# Interface mutations in a minibinder for a TPA-induced transmembrane protein-like target

The target is the TPA-induced transmembrane protein-like protein from Cypriniformes.

Target sequence: MFFLCHKAGYDNEDEKYDRSSFVVERFFRGNFTLANNSFTSHPLTQPDESEKLLEQLKQQLTSVYNSSPALARYFSNVTINNFRDETAQFELQFIIPSENEQLVCYTLSREMVKGVLLQHFYDQDSDAGDHLYVIPTSLSIEVWTKRRI

Starting minibinder sequence: GEDLWRVRNLLRRPPGEDQQLRLPIDEEELRRLVRLLIFLAAQGPEVNITIEAPPGRRFRGDRDITPDGSVWEAESRRLEDGSEVVIITRRR

Predicted structure:
């Protein structure tokens, strides 16, 4: 839907919007694939190891967005929905002012949201011994329209 | 809070439209944002920012090597209104 983002060029200062007025949800969904996890020894112990892995992934992604200078003030939550075949499926939730189209087109664009996480995945190769290495090129993220009730 | 930088996103194309997002951040946050913008520039998107330094401060620049091995620098140029535009340039 490239036609929905216009280059409006107006002064949209974040200081105009009190965080108490942040009521519009913006969702992304994505997936990425872990390397080396397929060589972890014991697949039949997966219930406890699976829960620990998913919690570690959730905490890593949460930390990435909560530490982002551009995104942290809008970030709400991440959920790891599924983990199969070394691939995690996840959702991101951001909360923004309802009348700020500049946030949708630039700050919370697919490219910015993906780039923040992708940069993190490229930076993680220095952690030897951890088997949570994400293949950076496996990352996909898309805008997800989730119905609000 | 007089030590905060203000970051404005400025996307210019002929005939360009200026846009402003005033995001108050500290210096450490600014450096992380600039490194993100270098990373994004190496991925292909055109990115530009303008910053407003707190009194007595200037953007000192940054350099990074992206995962494809390219080398990029972020340098600022002062504008007549006292703000600085950050220019991200590929060096190698």

All structures and binding effects described here come from computational prediction rather than measurement.

Step 1. L40F enlarges a residue in the binder's first helix, where Leu40 rests against target Met112. Predicted affinity is far lower than for the starting design, which remains the running best. The variant cannot be placed reliably on the target; the rigid aromatic ring may be too bulky for this site.

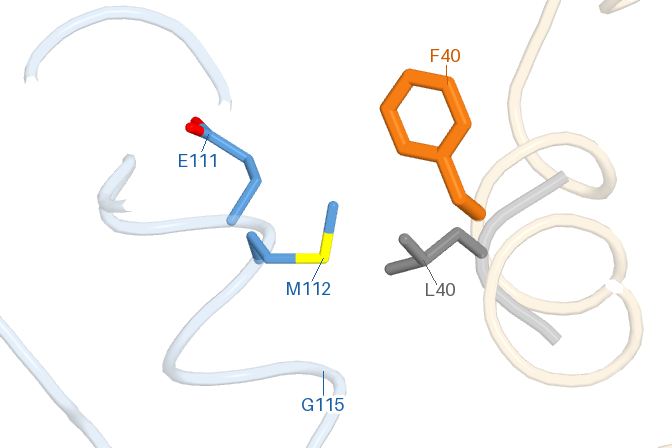
L40F near target Glu111, Met112 and Gly115, with the old side chain in gray, the new one in orange and target residues in blue. Throughout, dashed lines are the polar contacts of just the one model drawn; the discussion ignores those that don't recur across predictions.

Step 2. F39L alters the neighboring binder residue, whose ring lies against target Gly115, Leu118, Gln119 and Tyr122. The variant underperforms badly in silico and is set aside. No dependable binding arrangement emerges. Glycine leaves an open patch on the target helix, which a broad ring probably covers better than leucine does.

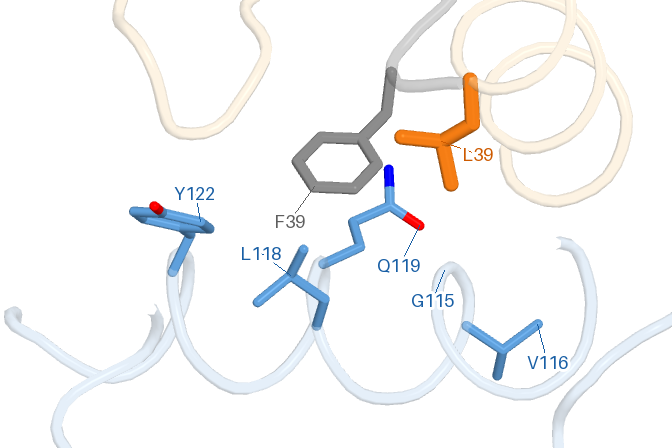
F39L with target Gly115, Val116, Leu118, Gln119 and Tyr122.

Step 3. D62M replaces an aspartate in the binder's third strand that has no persistent target contact. Predicted affinity is higher, and the variant becomes the running best. Met62 makes no steady contact either, and a salt bridge between binder Arg6 and target Glu15 disappears, so the contacts do not explain the gain.

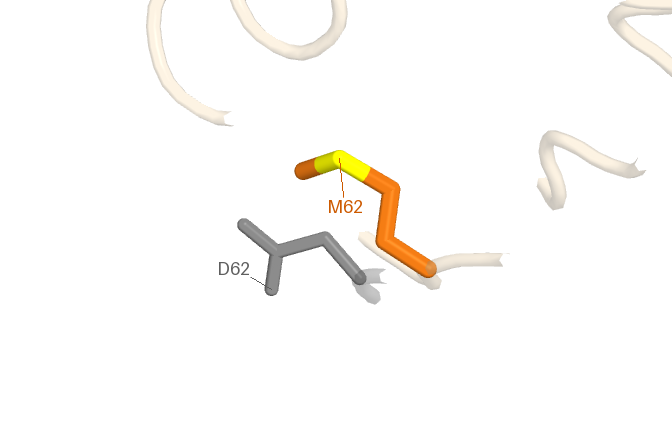
D62M, with no target residue near enough to be shown.

Step 4. R35V changes an arginine in the binder's first helix that now forms a salt bridge with target Asp123, alongside a backbone hydrogen bond to target Gln119. The result is much lower predicted affinity, and Arg35 stays. The modelled complex becomes uncertain, plausibly because short, uncharged valine cannot pair with the aspartate.

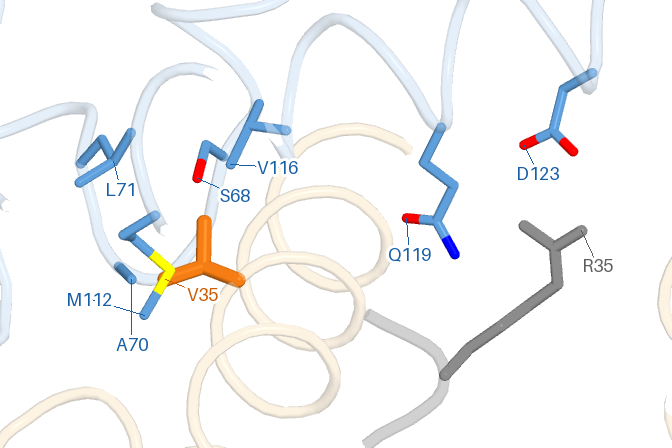
R35V with target Ser68, Ala70, Leu71, Met112, Val116, Gln119 and Asp123.

Step 5. R35Q puts a polar amide in place of the same arginine, the partner of target Gln119 and Asp123. In silico, it underperforms the running best by a wide margin. No reliable placement is found, suggesting that hydrogen-bonding ability alone cannot replace arginine's charge and reach.

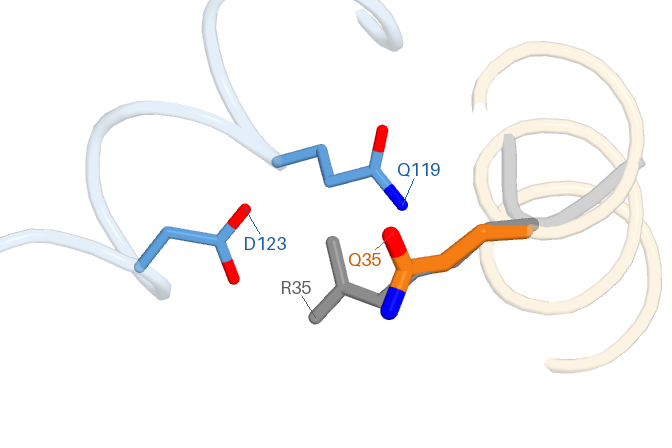
R35Q beside target Gln119 and Asp123.

Step 6. R35L exchanges that arginine, with its links to target Gln119 and Asp123, for a hydrophobic residue. Predicted affinity is again far lower, and the binder's position is unresolved. Leucine suits helices well, so valine's poor helix propensity is unlikely to be the whole explanation for step 4.

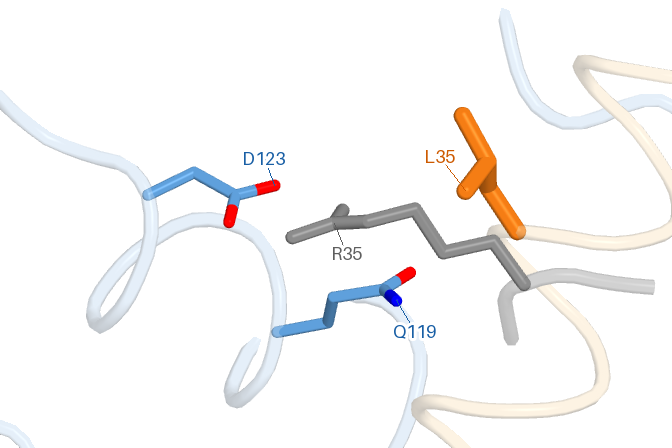
R35L beside target Gln119 and Asp123.

Step 7. F39V substitutes a small, branched side chain for the ring that spans target Gly115, Leu118, Gln119 and Tyr122. This mutation underperforms heavily in silico, and Phe39 is retained. As with leucine, no credible complex forms in the model, consistent with a need for phenylalanine's larger, flatter surface.

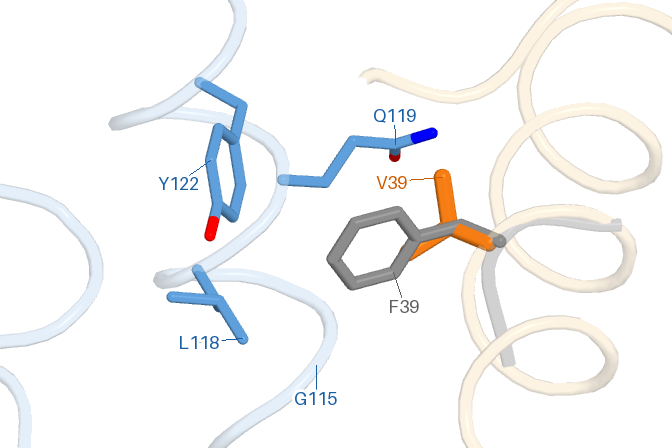
F39V with target Gly115, Leu118, Gln119 and Tyr122.

Step 8. R35E reverses the charge of the binder residue that engages target Gln119 and Asp123. Predicted affinity is much lower, leaving the running best unchanged. The variant has no well-defined binding mode. Glutamate probably repels the aspartate, although the neutral substitutions suggest that losing arginine is costly enough by itself.

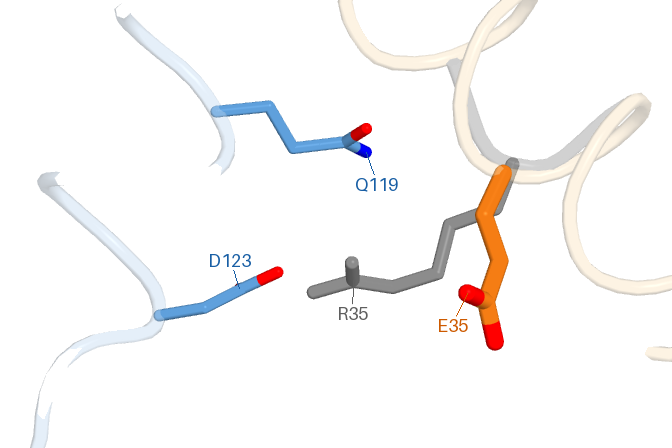
R35E beside target Gln119 and Asp123.

Step 9. P45N replaces a binder loop proline that has no lasting contact with the target. The variant outperforms the running best in silico, so P45N is carried forward with D62M. Asn45 brushes target Glu111, and elsewhere binder Arg12 comes to lie against target Tyr106. Because the direct contact is so light, the benefit may come from freeing the loop of proline's backbone constraint.

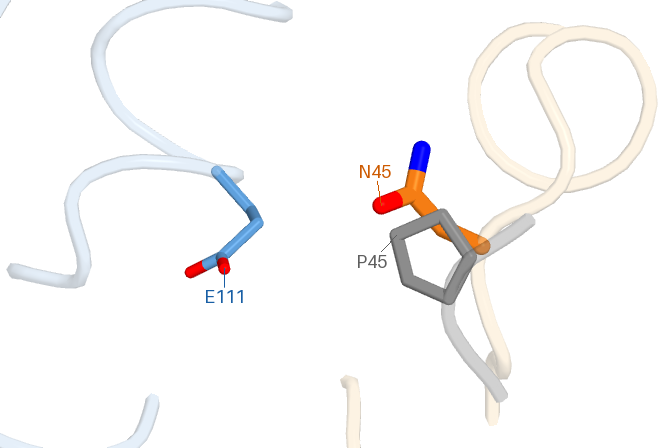
P45N near target Glu111.

Step 10. P67F changes another binder loop proline, this one resting on target Tyr122. Predicted affinity is far lower, and Pro67 is kept. The model cannot settle on a bound arrangement. Proline often stacks well against aromatic rings, and phenylalanine may crowd this contact or alter the loop that presents it.

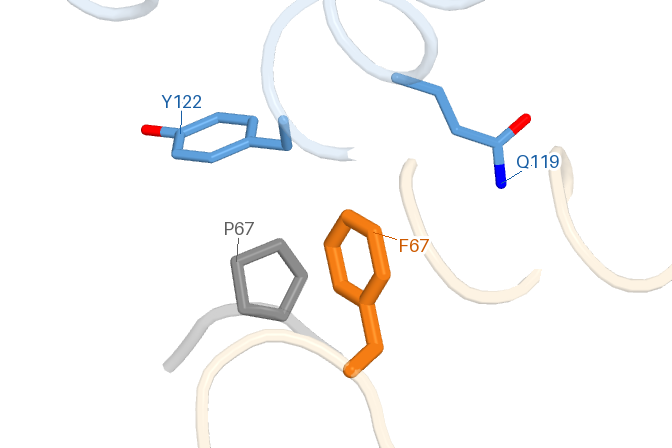
P67F with target Gln119 and Tyr122.

Step 11. R35E is applied to the design that now carries P45N, in which Arg35 still engages target Gln119 and Asp123. Once more it underperforms severely in silico, with no trustworthy placement. The loop mutation apparently cannot offset the lost charge pairing.

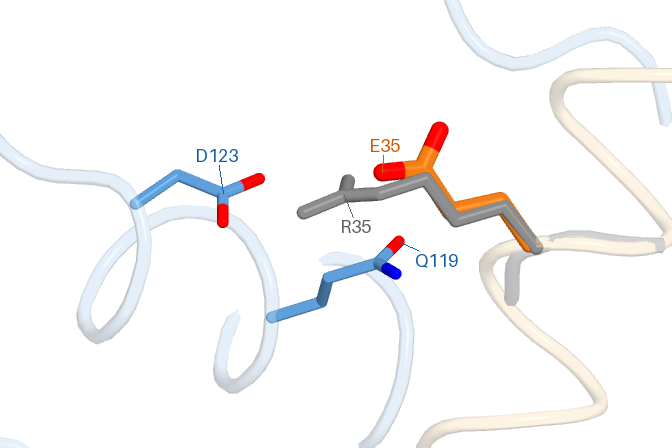
R35E shown with target Gln119 and Asp123.

Step 12. L40V shortens binder Leu40, which in the running best only grazes target Glu111 and Gly115. Predicted affinity is much lower, so leucine stays. Val40 lightly touches target Glu111, Met112 and Gly115, while binder Leu21 gains contact with target Leu103. These contacts do not account for so large a loss. Taken with L40F, the result suggests that leucine's shape or its preference for helices matters here.

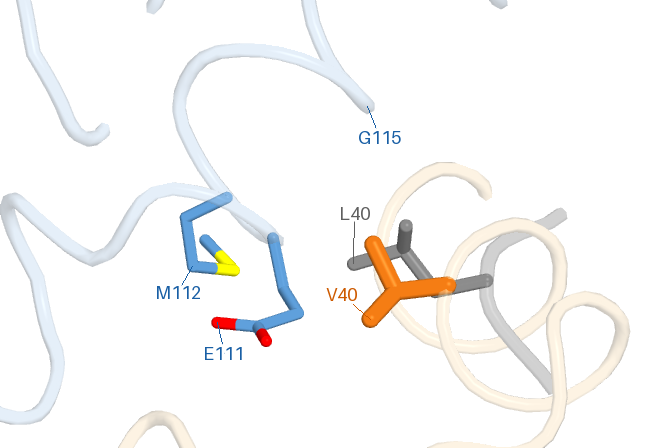
L40V with target Glu111, Met112 and Gly115.

Step 13. R12W places tryptophan in a binder loop where Arg12 leans on target Tyr106. With higher predicted affinity, this variant becomes the running best. Trp12 lies against target Gln102 and Leu103 and hydrogen-bonds to Thr107, and the binder shifts on the target. Binder Leu10 now meets target Ala70, binder Arg13 takes up target Tyr106, and binder Pro14 forms a backbone hydrogen bond with target Gln102. In exchange, binder Gln19 loses its packing against target Gln102, as do binder Glu29 and Arg32 against target Pro69. The indole probably suits this partly polar patch because it combines a broad nonpolar face with a hydrogen-bond donor.

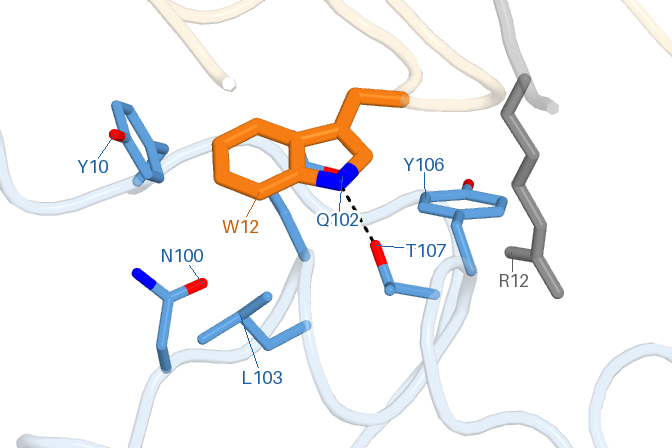
R12W with target Tyr10, Asn100, Gln102, Leu103, Tyr106 and Thr107.

Step 14. R13G removes the side chain of binder Arg13, a residue that lies on target Tyr106 and makes a backbone hydrogen bond to target Gln102. It underperforms in silico and is not kept. Gly13 holds no stable contact, and the binder moves: its Trp12 trades target Leu103 and Thr107 for Tyr106, and its Leu10 leaves target Ala70. Binder Leu23 and Arg32 pick up target Arg73 and Pro69, respectively. Flexible glycine may loosen the loop that positions the tryptophan.

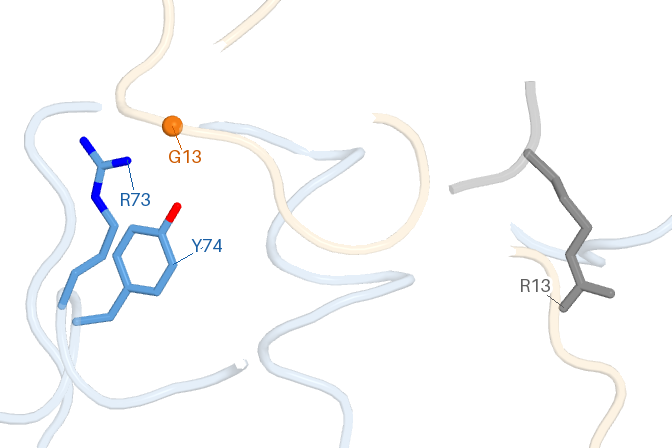
R13G with target Arg73 and Tyr74.

Step 15. I25A trims a binder loop isoleucine that makes no consistent target contact. Predicted affinity is lower, and Ile25 remains. Ala25 also lacks a steady partner, yet the binder repositions. Its Leu21, Arg32 and Leu40 gain packing against target Asn12, Pro69 and Met112, respectively, while its Leu10 leaves target Ala70 and its Trp12 leaves target Gln102 and Leu103. The isoleucine may support the interface indirectly by maintaining the binder's shape.

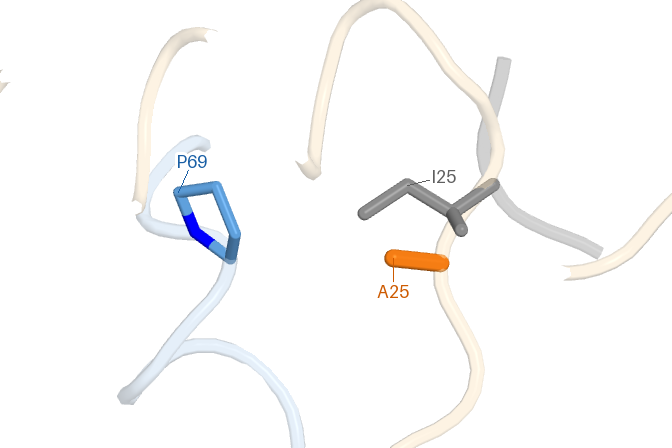
I25A near target Pro69.

Step 16. L36A shortens a leucine in the binder's first helix that sits against target Met112 and Val116. The variant greatly underperforms the running best in silico, and its position on the target cannot be established. Alanine's methyl group is probably too small to cover this hydrophobic patch.

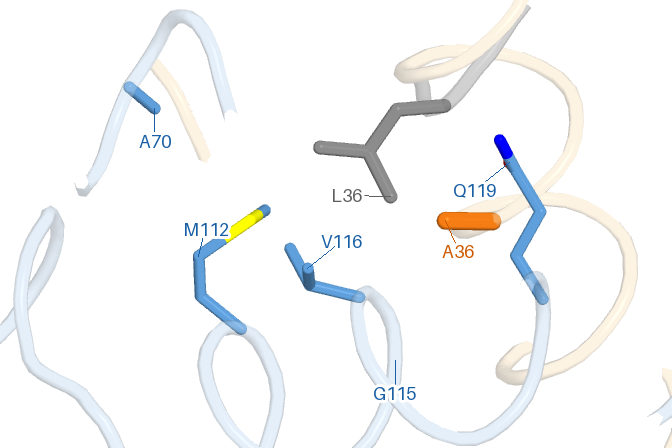
L36A with target Ala70, Met112, Gly115, Val116 and Gln119.

Step 17. E29R reverses a charge in the binder's first helix, where Glu29 only skims target Pro69. Predicted affinity is lower, and the mutation is dropped. The binder shifts so that both its Arg29 and Arg32 rest on target Pro69, while its Trp12 exchanges target Gln102, Leu103 and Thr107 for Tyr106 and Met112. The added packing seems not to repay the displacement of the tryptophan.

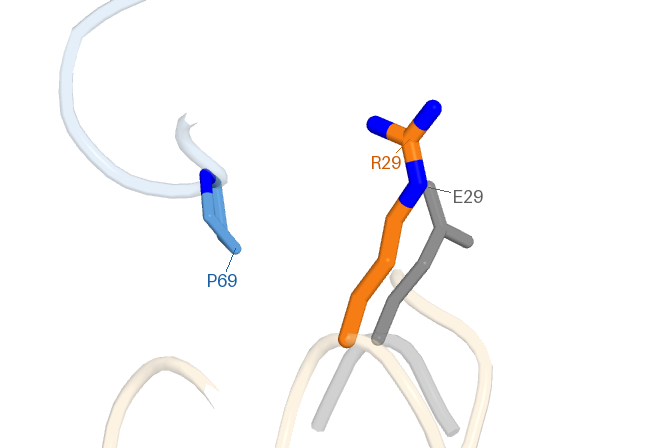
E29R beside target Pro69.

The best design overall is that of step 13. It carries D62M, P45N and R12W, has a confidently modelled interface, and shows far higher predicted affinity than the start.

Final sequence: GEDLWRVRNLLWRPPGEDQQLRLPIDEEELRRLVRLLIFLAAQGNEVNITIEAPPGRRFRGMRDITPDGSVWEAESRRLEDGSEVVIITRRR

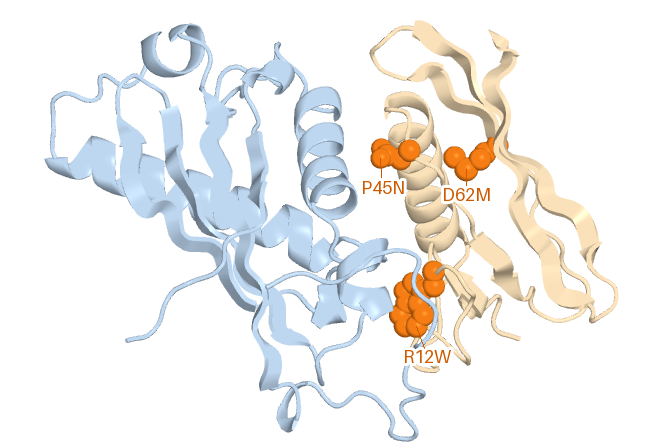
The whole final complex, with the target in pale blue, the binder in pale orange and side chains that differ from the start as orange spheres.

Against this target, the predictions favor a binder helix that presents a long, positive Arg35 to target Asp123, a hydrophobic Leu36 to target Met112 and Val116, and an aromatic Phe39 to target Gly115, Leu118, Gln119 and Tyr122. Leucine is preferred over both phenylalanine and valine at binder position 40, despite its light contacts.

In the binder's loops, the predictions favor a compact Pro67 against target Tyr122, Asn45 beside target Glu111, and Trp12 on target Gln102, Leu103 and Thr107, with neighboring Arg13 on target Tyr106. Binder Met62 and Ile25 are also preferred, for reasons that direct contacts leave unexplained.

The predictions argue against neutralizing or reversing the charge at binder position 35, shrinking positions 36 or 39, and placing phenylalanine at 67. They also disfavor R13G, I25A and E29R, each of which gains contacts elsewhere but draws binder Trp12 away from target Leu103.